Interviewer: The target is shikimate kinase 2 from Yersinia pestis bv. Antiqua: MTQTIFMVGARGAGKTTIGKALAQALGYRFVDTDLFMQQTSQMTVAEVVESEGWDGFRLRESMALQAVTAPKTVVATGGGAVLSSENRAFMRDHGRVIYLRASAAVLAKRLAEDPEEAQRPSLTGKPIVEEILDVLASREALYQDVAHHVLDGTQTPSLVVEQILQMLTGEMVK

The starting minibinder is: SKEEEKLQELALELNKEINEVIKKWRKKGKYAVFLLYPVDGEKTLVIRIGYKSETVTKKEFEKFVKEIVELAKKILPDYEFPLVT

Structure prediction before any mutation:
């Protein structure tokens, strides 16, 4: 009887890398909600917003979160999923929420080194570091509020996975 | 596997058909979205639909779902197509 494990945090925090490693260690399924939305709807983010508005995008985001939530599943969420109070309540009600935290400097470095991320247009016309700082300033309280556990996403994936496993199993000698 | 590939191809076809209906609805100011996904280890393809109730009546929604399920059963007759809202 195992609940879903939700990974929250900013883009570049390691949710996908660590989430996949955790799923492998548990024998769980791994799902990324952004990829799930794209695969199941056949639409890009831009297409959704243009044709359906932000209301449509937020509806799809919430639907994807609910759709992928199942026992024995690790779910990597989009960085903005926590903006919805409904999504935060849902995740806390249906599983364990892990916030992977990283400094703006680490996030900026990771995003600059990723070829796909380096081609991403700025959302605000600002340098990537300023955009990351804005995201963290607006979302840190939401990540903290939703999380059952906060972990340092700058550690190696294997160390983070080990820490999560200790939290979940309760098999450590007391 | 061959069965998983066949399911994926048929899901893409259903995706196209559902999107065509939803586009026609949008032109009439009616807003719905959907996700279509399999369930591992089961002969099940879930149709998850979200809509703004103030723009789509329950009757319209149920008619739409019935038509989609009928099409899906013609393509995958041994499959279940649960509706989730």
């Amino acid at each position: 009887m195992t609940q879903t494990i939700f990974m929250v945090g900013a883009r570049g925090a390691g949710k996908t890398t660590i989430g996949k490693a955790l799923a492998q260690a548990l024998g769980y399924r791994f799902v990324d909600t952004d990829l799930f939305m794209q695969q199941t709807s056949q639409m890009t983010v831009a297409e959704v917003v243009e044709s359906e508005g932000w209301d449509g995008f937020r509806l799809r985001e919430s639907m994807a979160l609910q759709a992928v939530t199942a026992p024995k599943t690790v779910v990597a969420t989009g960085g903005g999923a926590v903006l919805s109070s409904e999504n935060r309540a849902f995740m806390r009600d249906h599983g364990r929420v892990i916030y992977l935290r990283a400094s703006a400097a680490v996030l900026a470095k990771r995003l600059a080194e990723d070829p796909e991320e380096a081609q991403r247009p700025s959302l605000t016309g600002k340098p990537i570091v300023e955009e990351i700082l804005d995201v963290l300033a607006s979302r840190e309280a939401l990540y903290q509020d939703v999380a059952h556990h906060v972990l340092d996403g700058t550690q190696t994936p294997s160390l983070v996975v080990e820490q999560i496993l200790q939290m979940l199993t309760g098999e450590m000698v007391k | 596997s061959k069965e998983e590939e066949k399911l994926q191809e048929l899901a893409l076809e259903l995706n196209k058909e559902i999107n065509e209906v939803i586009k026609k609805w949008r032109k009439k100011g009616k807003y719905a979205v959907f996700l279509l996904y399999p369930v591992d280890g089961e002969k099940t393809l879930v149709i998850r639909i979200g809509y703004k109730s103030e723009t789509v009546t329950k009757k319209e929604f149920e008619k739409f779902v019935k038509e989609i399920v009928e099409l899906a059963k013609k393509i995958l007759p041994d499959y279940e197509f649960p509706l989730v809202t």

Designer: All structures and binding effects here are predicted from modelled interfaces, not measured.

Interviewer: Take L12→K/E20→K/D40→E/P82→K. Binder helix residue L12 rests against target Q42, loop residue D40 grazes target R29, and the others make no steady contact. True or false: predicted binding falls below the start's.

Designer: False; it improves, making this the current lead. K12 only brushes Q42, while target T40 trades a hydrogen bond with binder N15 for one with the binder's L36 backbone, and meets binder Y37. No single substitution can be credited.

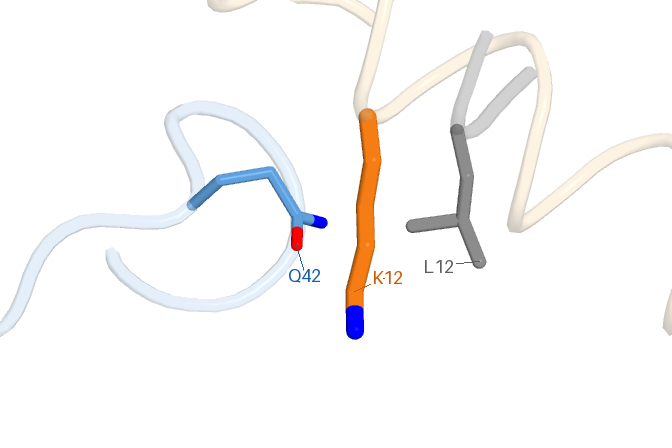
L12→K beside target Q42, with the old side chain gray, the new orange and target residues blue. The close-ups each come from a single predicted structure, whose polar contacts are dashed; the description keeps to bonds found in a majority of the models.

Interviewer: L35, on the binder's first strand, nestles against target T40, M63 and A64. Does L35→F push predicted affinity up or down?

Designer: Far down, with no reliable placement of the binder. The larger ring probably fits poorly in these surroundings.

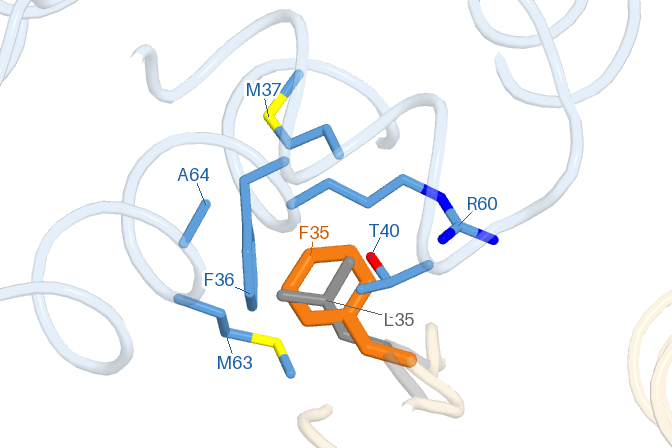
L35→F among target F36, T40, M63 and A64.

Interviewer: In the binder, L36 bonds to target T40, Y37 touches target F36, T40 and A67, and second-strand I49 grazes target M63. Where does L35→N/L36→H/Y37→L/I49→M land against the current lead?

Designer: Far below in the predictions, without a trustworthy complex. Polar asparagine may be costly in leucine's hydrophobic site, though its effect isn't isolated.

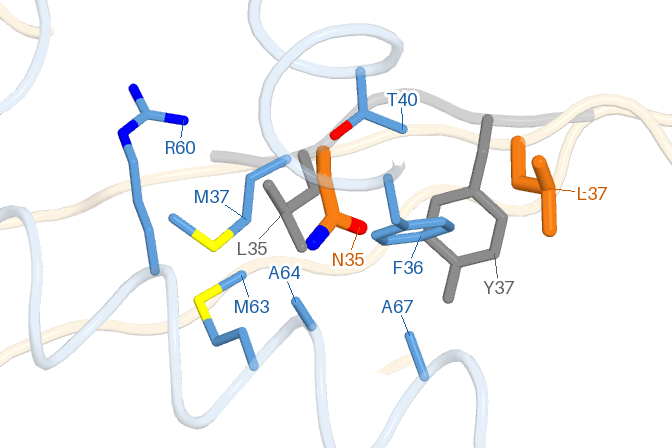
L35→N/Y37→L near target F36, T40, M63 and A67.

Interviewer: Binder helix residue R26 lies against target E52. True or false: R26→K weakens predicted binding.

Designer: False; it is about level, so R26 stays. Lysine forms a salt bridge with E52 and a hydrogen bond to the backbone of target S51, while binder L36 loses its backbone bond. Either positive side chain seems suitable.

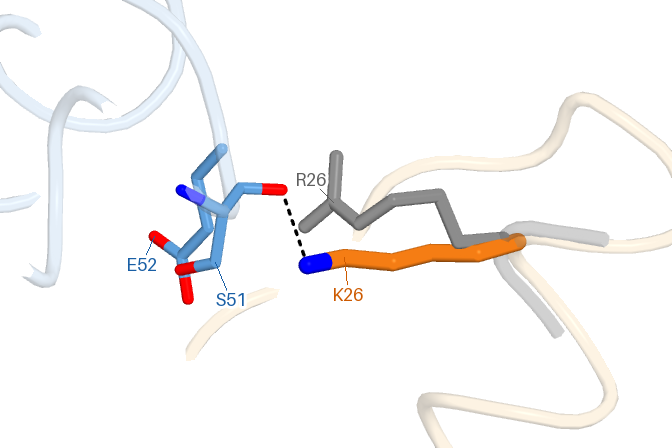
R26→K beside target S51 and E52.

Interviewer: I'd welcome your opinion on L36→S, where the binder's backbone bonds to target T40. Is affinity expected to rise or fall?

Designer: Neither, it seems, and L36 stays. Serine only skims T40, but contacts appear with target S51, D55 and G56, perhaps offsetting losses here and elsewhere.

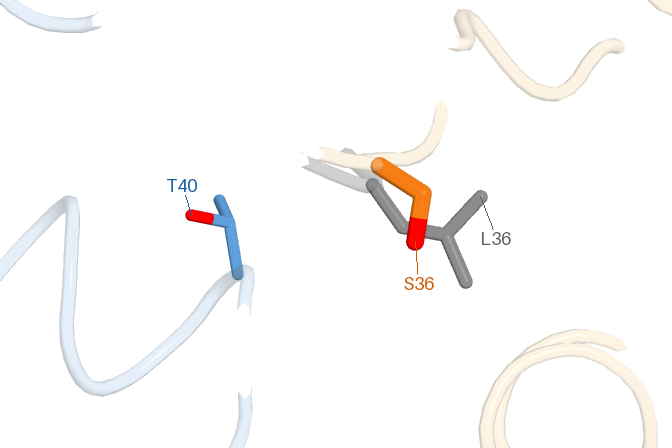
L36→S beside target T40.

Interviewer: The binder's second-strand R48 leans on target M63 and A67; its K12 and I49 make glancing contacts, and loop residue T57 no steady one. Where does K12→E/R48→K/I49→K/T57→S land?

Designer: Far below the current lead, with no dependable binding position predicted. Losing arginine's reach or putting a charge at hydrophobic position 49 could be responsible.

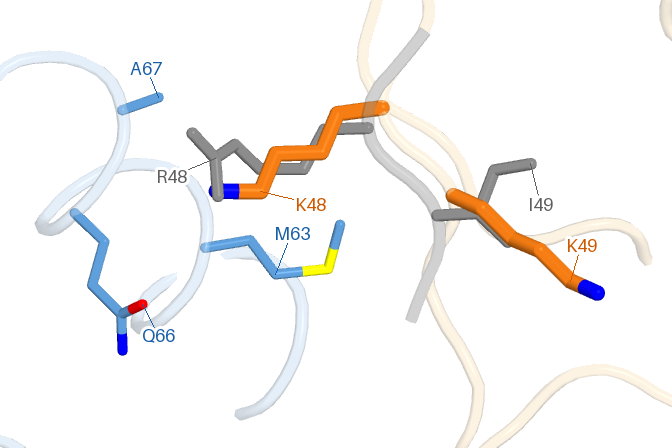
R48→K/I49→K near target M63, Q66 and A67.

Interviewer: Binder V33, on the first strand, sits against target L59, R60 and M63. True or false: V33→W is predicted to bind less well.

Designer: True, by a large margin, and no convincing complex emerges. Tryptophan is probably too bulky to sit so close to the target helix.

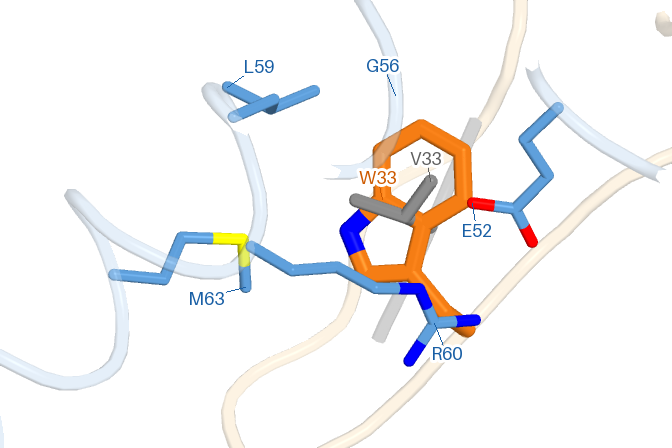
V33→W among target L59, R60 and M63.

Interviewer: Does R48→W alone, at the contact with target M63 and A67, raise or lower computed affinity?

Designer: It lowers it sharply, leaving the binder's placement uncertain. A rigid ring presumably cannot follow this surface as arginine's long, flexible chain does.

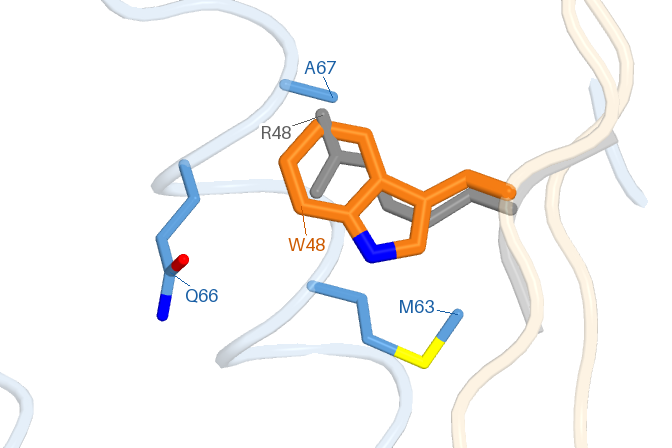
R48→W near target M63, Q66 and A67.

Interviewer: Consider K12→I/L36→A/Y37→N/G50→I. K12 brushes target Q42, L36 bonds to target T40, Y37 meets target F36, T40 and A67, and second-strand G50 grazes target L59 and M63. Where does this variant land?

Designer: On par in the predictions, so it isn't kept. I12 touches target Q39 and Q42, and I50 lies against L59 and M63. A36 loses steady contact, and N37 retains only F36. Gains and losses may cancel.

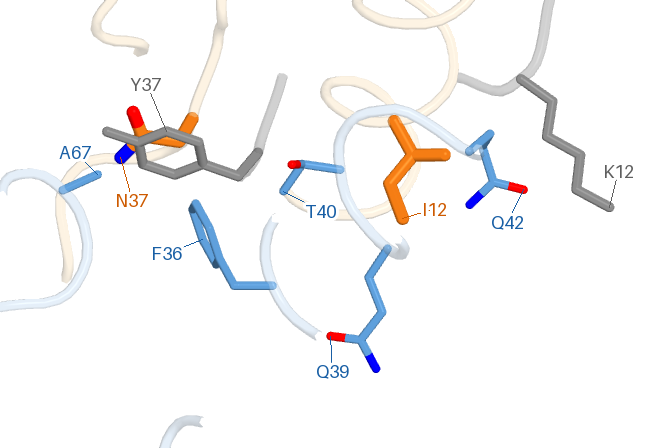
Y37→N/K12→I near target F36, Q39 and Q42.

Interviewer: L35→F/R48→L replaces two binder residues that touch target M63. True or false: modelled binding drops.

Designer: True, steeply, with no credible bound arrangement. L35→F alone is already damaging in this background, so leucine's share is unclear.

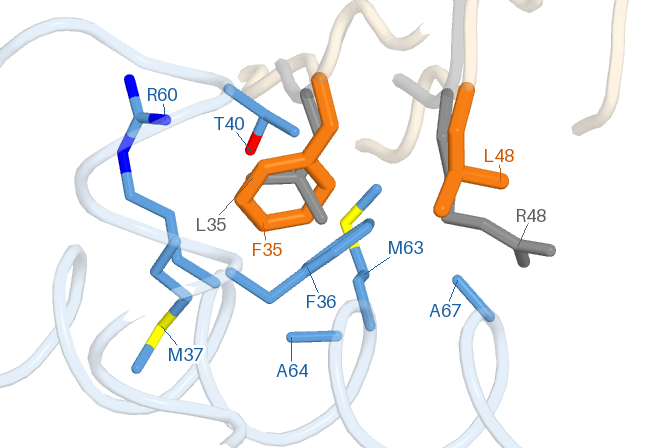
L35→F/R48→L near target F36, T40, M63 and A67.

Interviewer: Binder loop residue Y31 has no steady target contact. Does Y31→L move predicted affinity up or down?

Designer: Far up, and this becomes the current lead. L31 settles against target E52, D55 and G56. Glycine has no side chain, so it likely leaves a shallow patch that leucine fits better than tyrosine.

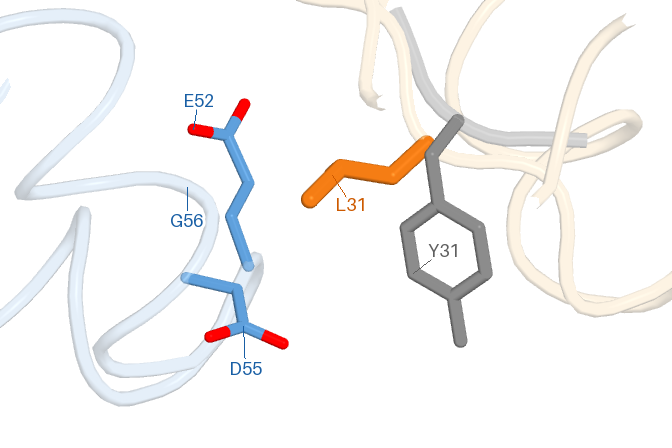
Y31→L beside target E52, D55 and G56.

Interviewer: The binder's second-strand Y51 just reaches target L59. Where does Y51→V land?

Designer: Roughly level in predicted binding, so Y51 stays. Valine also only grazes L59, suggesting the ring adds little.

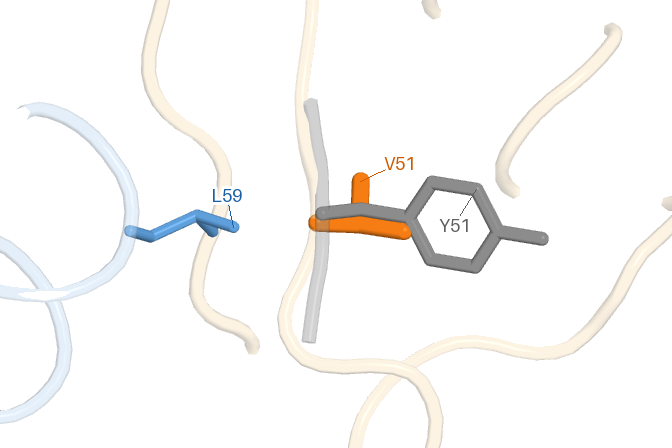
Y51→V beside target L59.

Interviewer: Binder F34 bonds through its backbone to target R60, and neighbouring L35 touches target T40, M63 and A64. True or false: F34→A/L35→F is expected to bind less well than the current lead.

Designer: False; predicted binding is far better, and both substitutions carry forward. A34 merely brushes R60, while F35 meets target F36, T40 and M63. Binder N15 regains its bond to T40, and binder K16 reaches target Q42. Shrinking residue 34 may let the strand shift to accommodate the ring, but L31 is also new since the earlier F35 variants, so the cause is uncertain.

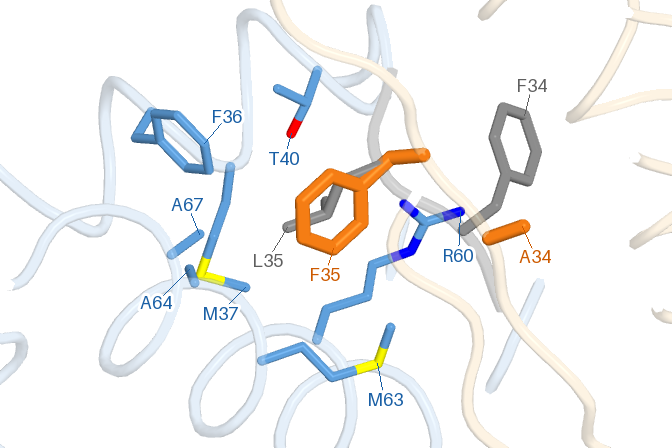
F34→A/L35→F among target F36, T40, R60 and M63.

Interviewer: Binder F35 holds those contacts, Y37 touches target F36 and A67, and the binder's helical K2 and third-strand E80 have no steady partners. Which way does K2→E/F35→L/Y37→N/E80→K push computed affinity?

Designer: Down, so the current lead stands. L35 reaches target A64 instead of F36, N37 loses A67, and binder N15 loses its bond to target T40. Reduced aromatic packing is a plausible cause, though the substitutions aren't separated.

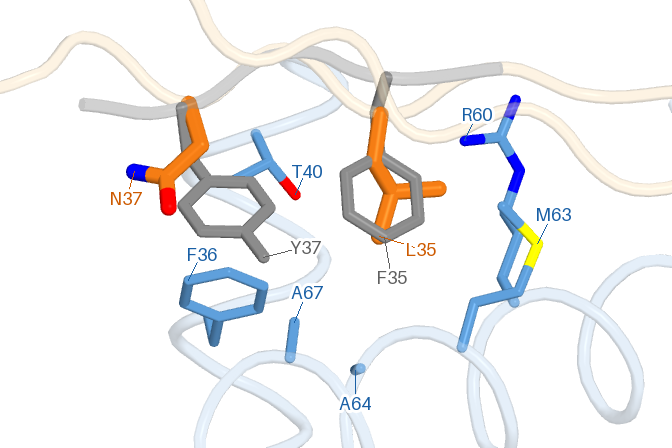
F35→L/Y37→N near target F36, M63, A64 and A67.

Interviewer: Where does Y37→V land, changing only that contact with target F36 and A67?

Designer: On par by prediction, so Y37 stays. Valine scarcely reaches either, but binder P38 now lies against target F36 and T40, possibly compensating.

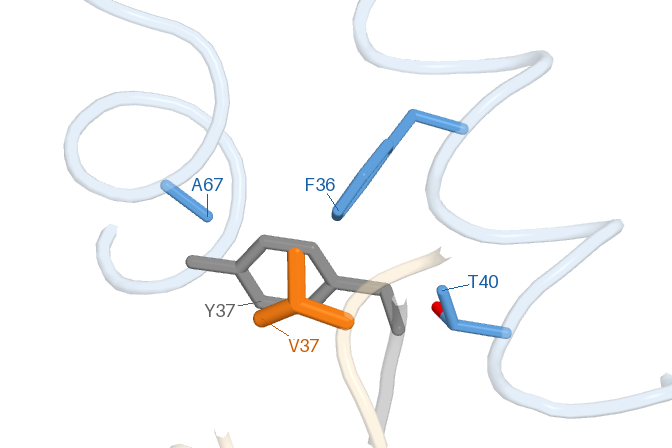
Y37→V near target F36, T40 and A67.

Interviewer: Which design comes out best overall?

Designer: The one carrying L12→K/E20→K/Y31→L/F34→A/L35→F/D40→E/P82→K, predicted to bind far better than the start, with a confidently modelled interface: SKEEEKLQELAKELNKEINKVIKKWRKKGKLAVAFLYPVEGEKTLVIRIGYKSETVTKKEFEKFVKEIVELAKKILPDYEFKLVT

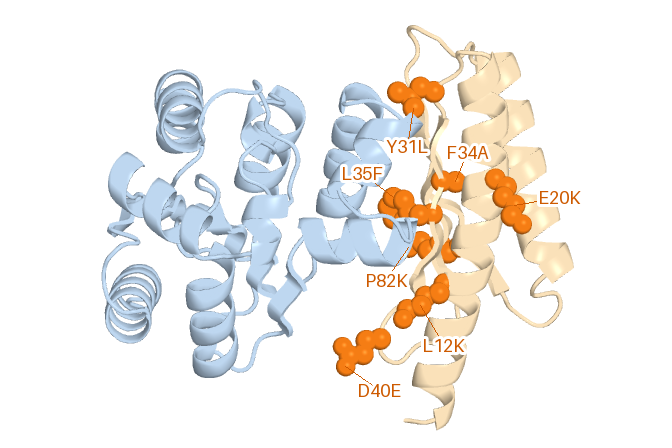
The final complex, with the target pale blue, the binder pale orange and side chains that differ from the start as orange spheres.

Interviewer: What does this target want from a binder?

Designer: The predictions favor hydrophobic side chains sized to its helices: leucine at binder position 31 against target D55 and G56, compact valine at 33 against target L59, R60 and M63, and phenylalanine at 35 against target F36, T40 and M63. That ring is favored only in the variants that also carry L31 and A34. Arginine is preferred at binder position 48, beside target Q66 and A67, while the binder helix supplies hydrogen bonds to the target backbone through N15, N19 and R26.

There is room for lysine at binder position 26 and smaller residues at 36, 37 and 51. The predictions argue against tryptophan at 33 or 48 and, less certainly because they come with other substitutions, asparagine at 35 and lysine at 48 or 49.